Designing an antibody against a HicB family protein

A surface that mixes oily side chains with charged ones poses an awkward chemical problem: a binder has to cover the hydrophobic patches without stranding the polar groups between them. This HicB family protein, from the Parcubacteria group, presents such a mixture across its strands, helices and loops.

The target sequence: MMYNFATIITKEGRWYVARAVELGVVSQGRNVKDAKENLREAVELFLEDNPRWKKMAPRHVPLITTLKLQRV

The starting antibody Fv: VH: EVQLQQPGPVLVKPGASVRMSCKASGYTLTYATYNWVKQSHGKSLEWIGIISELLGLTKYNQKFKGKATLTVDTSSSTAYMELNSLTSEDSAVYYCTRTEFDVFTLIPYSYWGQGTSVTVSS VL: DVVLTQTPLSLPVNIGDQASISCKSTKSNPKYDRIMVRDWYLQKPGQSPQLLIYLLSNRASGVPDRFSGSGSGTDFTLKISRVEAEDLGVYYCFQSPVSNTFGSGTKLEIK

Modelled complex:
């Protein structure tokens, strides 16, 4: 069973910074994919000592995304 | 502006427990964590642990597992740390710090309490 | 176990000098080096610590632009381009979220 953590990814200079905002866990990468994967590893390490999250009821996490329009 | 209130100095006997509070007041943001930090007299800072305000999930420094217990009461914006089985080595100033993240500006804010001095004496 | 070693432990300066503080972490696992982030804190005499630099090079709110952070790998540096009296105190590097660890501290003091 999957549990979702709210995540924000921003470009800050040359780095993509990924934040699990509910946990205060932050990581970074050279691109969005790497930043997200590095954050996953950091969150897993954060949670390894606290198994309570496995018993938490699933909840809706808000989705914020981009809407792209073509400029011509 | 957020302010963090911690209790004033406490004197406790060896073997006892102490529970200290960290109350946040002011305009607080939704996504916040509390960290607790130990500073023995004249020494460096030691990280004790972190607790998520929204989720109540924790991570501890291995040195403080079994020694410290972190909790949070979201309704009162108050974090707590309990230290058990106190010894003279636990005599220190204990800081709480609240980190908030503004999801619109993407800026973290860091607030520190004034610290609680704990003295363990025979 | 990750240890953050700061150099120097004491840094005497004159007002107006440039100051440079180094922080080095021991490698415990190259995988973890990839995911870690680095911050700097200042503890002025008689005060609580305050965040100075986060994510290696970002200044916290209200921090003057004479403070800058940089680094790569296990090594990172805090620089003060022109030391002012209000900059005196103990500087700590910090590493997270793996092995949340403060450095040993560097006392910036007047010669």
């Amino acid at each position: 069973m999957m549990y979702n953590f709210a995540t924000i990814i921003t470009k800050e200079g040359r780095w993509y910074v990924a934040r699990a905002v509910e946990l205060g866990v932050v990581s970074q990468g050279r691109n969005v994919k790497d930043a997200k994967e590095n954050l996953r590893e950091a969150v897993e390490l954060f949670l390894e000592d606290n198994p309570r999250w496995k018993k938490m009821a699933p909840r809706h996490v808000p989705l914020i995304t981009t809407l792209k329009l073509q400029r011509v | 502006e957020v302010q963090l209130q911690q209790p004033g100095p406490v004197l406790v006997k060896p073997g006892a427990s102490v529970r200290m509070s960290c109350k946040a007041s002011g305009y607080t943001l939704t996504y916040a964590t509390y960290n607790w930090v130990k500073q023995s007299h004249g020494k460096s800072l030691e990280w004790i642990g972190i607790i998520s305000e929204l989720l109540g999930l924790t991570k501890y420094n291995q040195k403080f597992k079994g020694k410290a217990t972190l909790t949070v009461d979201t309704s009162s914006s108050t974090a707590y740390m309990e230290l058990n089985s106190l010894t003279s080595e636990d005599s220190a100033v204990y800081y709480c710090t609240r980190t908030e993240f503004d999801v619109f500006t993407l800026i973290p804010y860091s607030y520190w309490g004034q610290g609680t001095s704990v003295t363990v004496s025979s | 176990d990750v240890v953050l070693t700061q150099t120097p432990l004491s840094l005497p300066v004159n007002i107006g000098d440039q100051a440079s503080i180094s922080c080095k972490s021991t490698k415990s696992n190259p995988k973890y080096d990839r995911i870690m982030v680095r911050d700097w804190y200042l503890q002025k005499p008689g005060q609580s610590p305050q965040l100075l630099i986060y994510l290696l090079s970002n200044r916290a709110s209200g921090v003057p632009d004479r403070f800058s952070g940089s680094g790569s790998g296990t090594d990172f540096t805090l620089k003060i381009s022109r030391v002012e009296a209000e900059d005196l105190g103990v500087y700590y590097c910090f590493q997270s979220p793996v092995s949340n660890t403060f450095g040993s501290g560097t006392k910036l003091e007047i010669k």

HC and LC mark the antibody's heavy and light chains, and residues without a prefix belong to the target. Numbering is sequential along each chain. Every structure and outcome here comes from computational prediction rather than measurement. Each trial is compared with the baseline, the best design so far.

What is the expected effect of HC L54K + LC L55W + LC N58D? Binding is expected to weaken. In the baseline, HC L54 rests against E22, LC L55 against V17, and LC N58 grazes E12. An aspartate might repel E12, but the variant has no reliable pose, so contacts cannot explain the loss. The starting design stays.

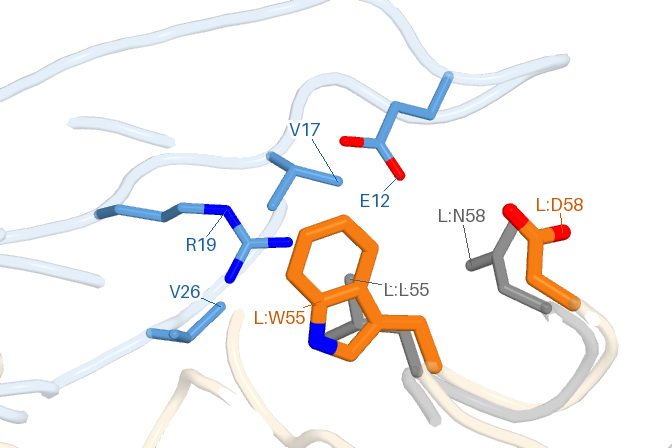
LC L55W + LC N58D laid onto the starting pose near E12, V17, R19 and V26, with old side chains gray, new ones orange and target residues blue. Dashes in these pictures mark polar contacts in a single prediction; the text counts only contacts that most of the models share.

Would HC V103I + HC L106Q loosen the grip? No, it is predicted to tighten. Both sit in CDR-H3, facing the target's strands. The leucine simply lies against T10, whereas glutamine also reaches I8 and hydrogen-bonds to T10, R19 and the V17 backbone. HC I103 only brushes I8, which the valine packs against. The polar contacts may explain the gain, though neither substitution is isolated. The pair joins the baseline.

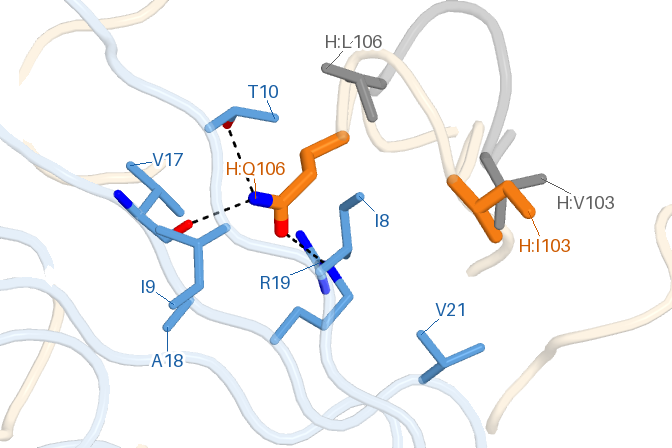
HC V103I + HC L106Q beside I8, T10, V17 and R19.

Which way would HC L57M + LC I35V move binding? Downward, in the prediction. In CDR-H2, methionine keeps the leucine's contacts with L23, W53 and M56, trading R52 for L47 and N50, while nearby hydrogen bonds from HC S52 and HC T58 disappear. In CDR-L1, the shorter valine no longer reaches E41. Either change could be costly, and both are dropped.

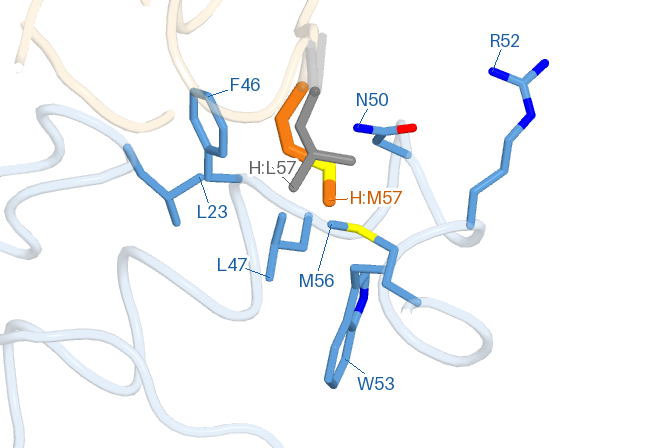
HC L57M among L23, L47, N50, W53 and M56.

What is the impact of HC K59Y + LC R34S? Strongly negative, the model predicts. Tyrosine still meets F46 but loses the lysine's hydrogen bond to the L45 backbone. Serine gives up the arginine's salt bridge to E41 and hydrogen bond to N38. Removing two long, positive side chains from an acidic helical region plausibly explains the fall, and neither substitution is kept.

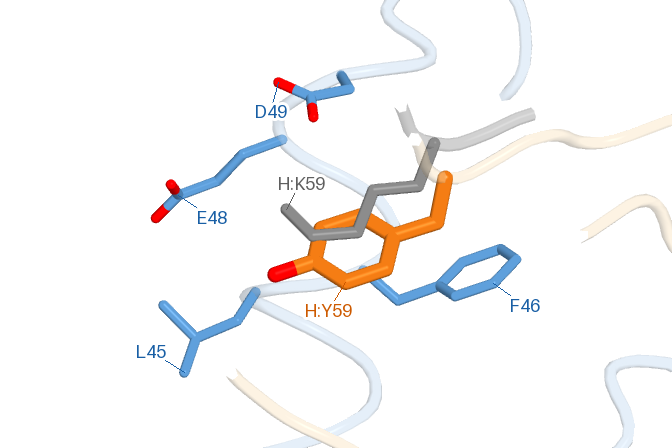
HC K59Y near L45, F46, E48 and D49.

What should we expect from LC V37L? Essentially no change in predicted binding. This CDR-L1 valine lies against V26 and S27, while leucine touches only V26. Contacts elsewhere come and go, apparently balancing out, and the valine stays.

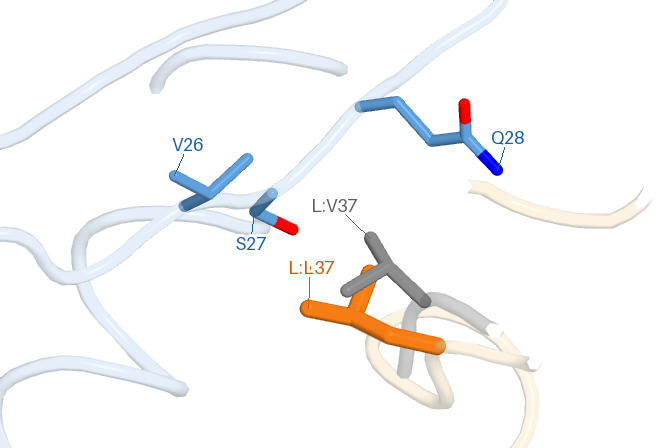
LC V37L beside V26, S27 and Q28.

Would HC L55V + LC R34G + LC V37L cost the antibody its grip? Yes, the modelled grip loosens greatly. The smaller HC V55 in CDR-H2 loses F5. Glycine offers N38 a backbone hydrogen bond but cannot pair with E41. LC L37 touches V26 and Q28, and since it is neutral alone, suspicion falls on the other two. The baseline holds.

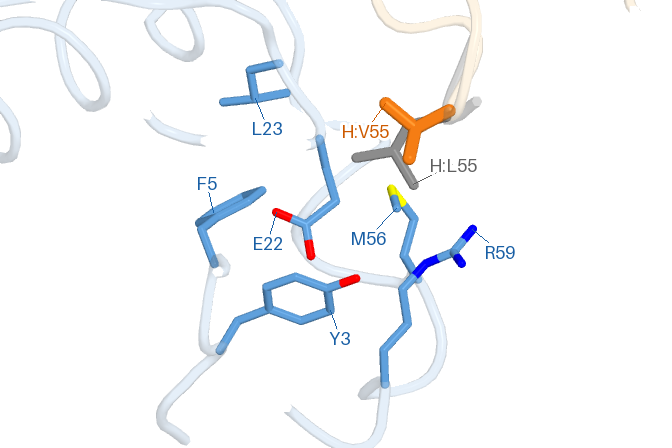
HC L55V near F5, E22 and M56.

In what direction would HC S52N + HC Q106D + LC I35H take binding? The prediction points sharply down. These replace a serine bonded to the E22 backbone, the glutamine bonded to T10, V17 and R19, and an isoleucine nestled against N38, E41 and A42. No trustworthy pose emerges, so the cause stays unclear, and all three are discarded.

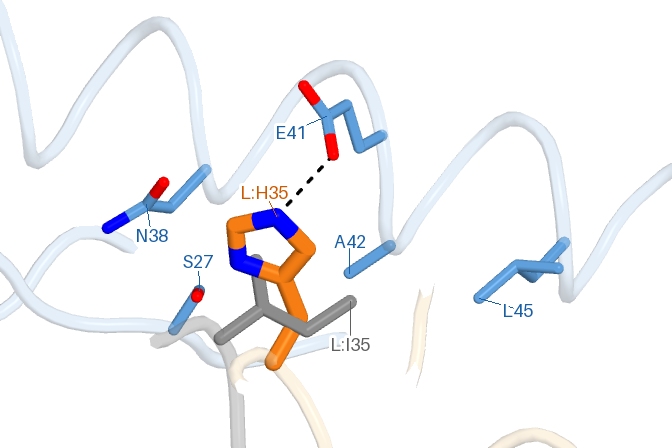
LC I35H with S27, N38, E41 and A42.

How does HC P108D affect binding? Favorably, in the model. The CDR-H3 proline has no lasting contact, while aspartate forms a salt bridge with R19. HC Q106 loses its hydrogen bonds to T10 and V17, yet the design improves, suggesting that a charged partner for this strand arginine is worth more. The aspartate is carried forward.

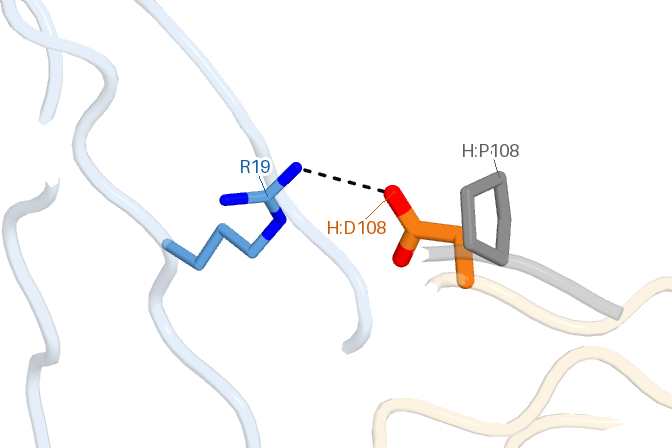
HC P108D beside R19.

What effect is expected from HC S52L + LC I35E + LC Y54F? A large drop in predicted binding. Leucine reaches F46 but cannot make the serine's hydrogen bond to E22, and neighboring HC L55 and HC L57 lose F5 and L23, respectively. LC E35 keeps only N38, perhaps repelled by E41. The framework phenylalanine loses the tyrosine's faint contacts with E12 and R19. None is adopted.

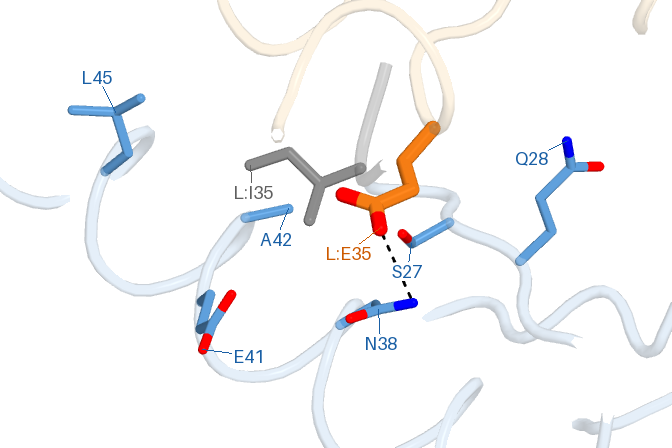
LC I35E near S27, N38, E41 and A42.

Would the grip slacken with HC L55Y + HC L57Q? Yes, it is predicted to slacken a great deal. Tyrosine adds hydrogen bonds to E22 and R59 but leaves F5. Glutamine bonds to N50 but leaves R52, W53 and M56. New hydrogen bonds seem a poor exchange for covering this hydrophobic patch, and both leucines stay.

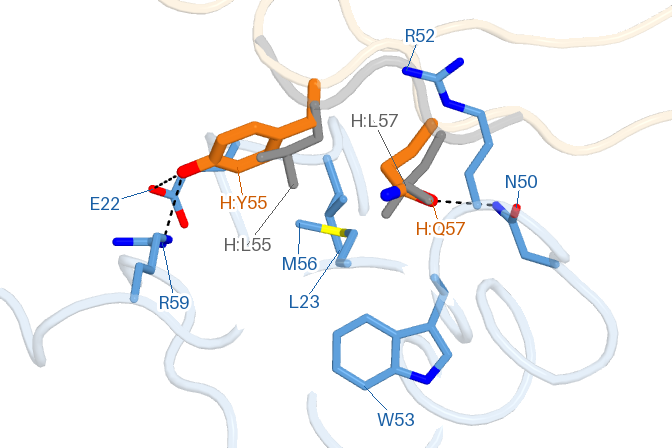
HC L55Y + HC L57Q among E22, L23, N50, W53, M56 and R59.

Where would HC S52A + LC L56D + LC N58K move binding? Upward, by the model's estimate. Alanine gives up the hydrogen bond to E22 but still fits against L23. In CDR-L2, aspartate replaces a leucine with no steady contact and hydrogen-bonds to Q28. Lysine turns a glancing touch on E12 into a salt bridge, despite sitting near the like-charged R19. The new polar pairs are plausible contributors, but credit cannot be divided, and all three enter the baseline.

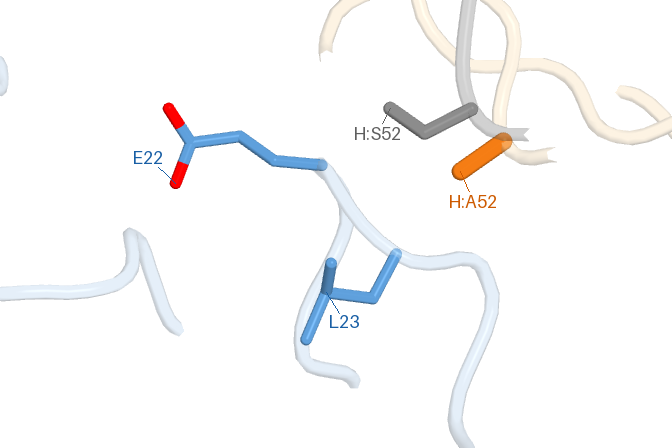
HC S52A beside E22 and L23.

How would you describe the impact of HC L55R + HC L57F? Negative, most likely, going by the prediction. Arginine abandons F5, E22, M56 and R59 and touches only P58. Phenylalanine adds F5 and L47 to the leucine's contacts, but HC T58 loses a hydrogen bond to N50. The ring apparently cannot make up for these losses, and the pair is set aside.

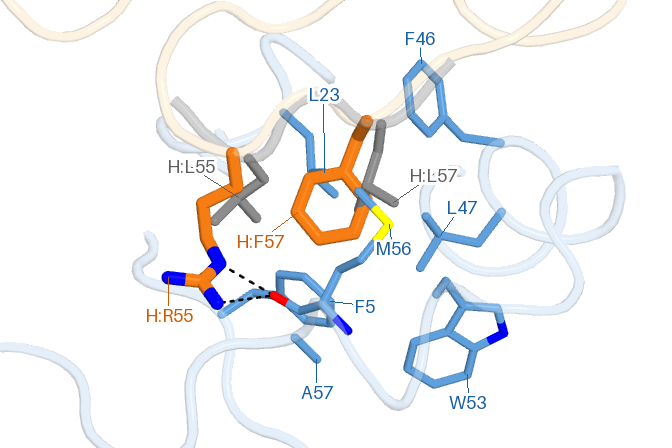
HC L55R + HC L57F near F5, L23, L47, W53 and M56.

What is expected of HC I50F + HC L57F + HC K59R? Much weaker modelled binding. All three CDR-H2 residues gain contacts: HC F50 adds L23 and G24, HC F57 spreads across the hydrophobic patch, and HC R59 bridges to D49. Meanwhile HC L55 loses M56 and HC T58 loses a bond to N50. Crowding is possible, but the contacts do not readily explain so large a fall. The baseline is unchanged.

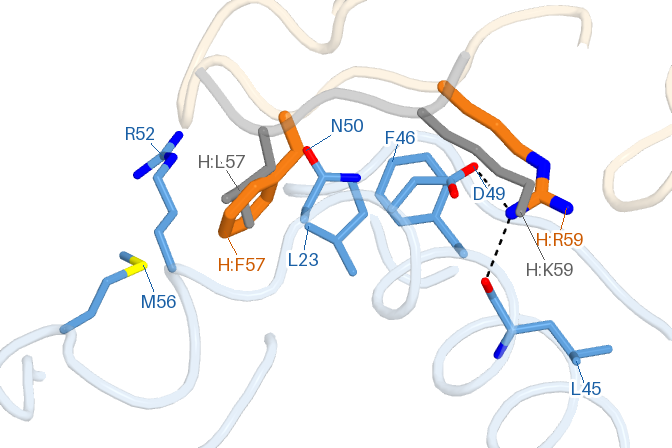
HC L57F + HC K59R near L23, L45, F46, D49, N50 and M56.

Would HC D108P lose grip on the target? Yes, the predicted hold weakens. Restoring proline removes the salt bridge with R19, and although HC Q106 regains contacts with I8 and V17, they do not appear to compensate. This single reversal supports the value of the aspartate, which stays.

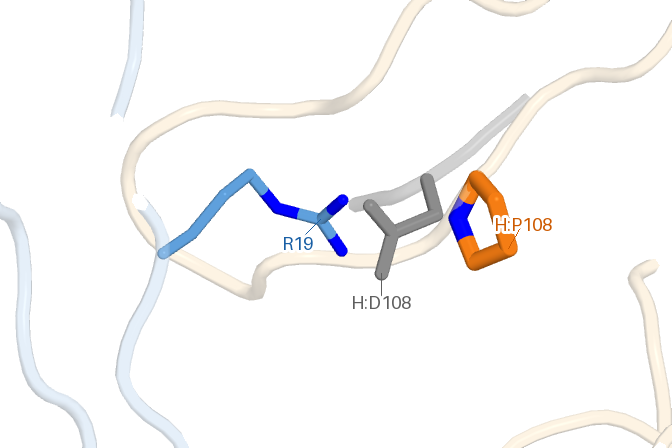
HC D108P beside R19.

In what direction, if any, would LC V37L move binding on this baseline? The prediction stays put. Valine now only skims Q28, while leucine lies against both V26 and Q28. However, LC L55 loses its own contact with Q28, so the extra reach may merely redistribute the packing. Valine is retained.

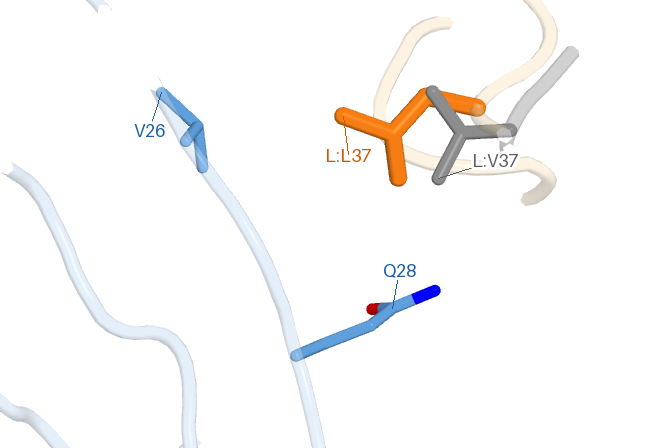
LC V37L next to V26 and Q28.

What is the impact of HC Q106L + LC P30L? Negligible, the model suggests. HC L106 still rests on T10, without the hydrogen bond, and LC position 30 in CDR-L1 has no stable contact either way. Glutamine therefore seems dispensable here, perhaps because HC D108 now serves R19. The baseline stands.

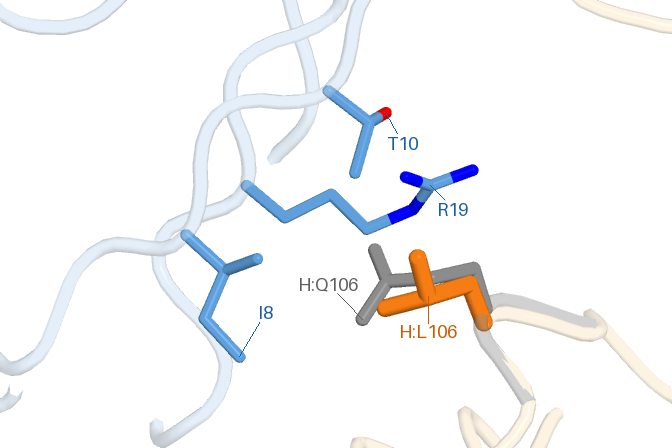
HC Q106L near I8, T10 and R19.

The best design overall carries HC S52A + HC V103I + HC L106Q + HC P108D + LC L56D + LC N58K. Its predicted binding is far better than the starting design's, and its interface is modelled with moderate confidence.

Its sequences: VH: EVQLQQPGPVLVKPGASVRMSCKASGYTLTYATYNWVKQSHGKSLEWIGIIAELLGLTKYNQKFKGKATLTVDTSSSTAYMELNSLTSEDSAVYYCTRTEFDIFTQIDYSYWGQGTSVTVSS VL: DVVLTQTPLSLPVNIGDQASISCKSTKSNPKYDRIMVRDWYLQKPGQSPQLLIYLDSKRASGVPDRFSGSGSGTDFTLKISRVEAEDLGVYYCFQSPVSNTFGSGTKLEIK

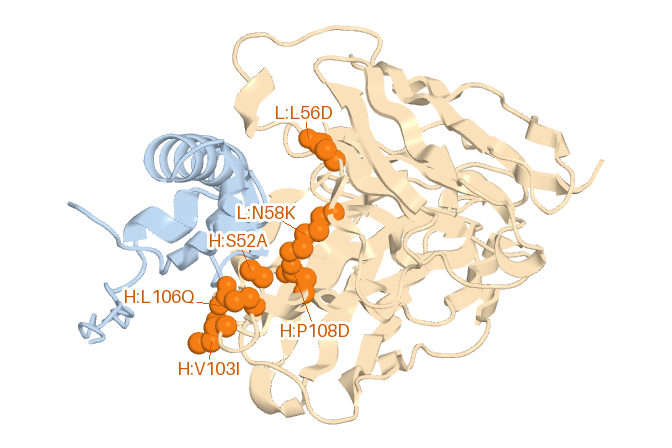
The final complex, with the target pale blue, the antibody pale orange and side chains that differ from the start shown as orange spheres.

Along the target's strands, the predictions favor matched polar partners. The firmest case is aspartate at HC 108 facing R19, tested alone in both directions. Lysine at LC 58 for E12 and aspartate at LC 56 for Q28 have support only as part of a group. HC 106 appears to accept glutamine or leucine, and LC 37 takes valine or leucine.

Over the hydrophobic patch of F5, L23, W53 and M56, the predictions favor leucines at HC 55 and HC 57, with a small residue at HC 52. Along the helix, they favor isoleucine at LC 35 against A42, isoleucine at HC 50 and lysine at HC 59 by F46. Arginine at LC 34 is prudent to keep, since both variants lacking it fare much worse, although it is not among the final contacts. These preferences rest on combined substitutions, but they suggest what to avoid: polar or bulky replacements for the CDR-H2 leucines, an acid beside E41, and larger side chains added just to touch more of the target.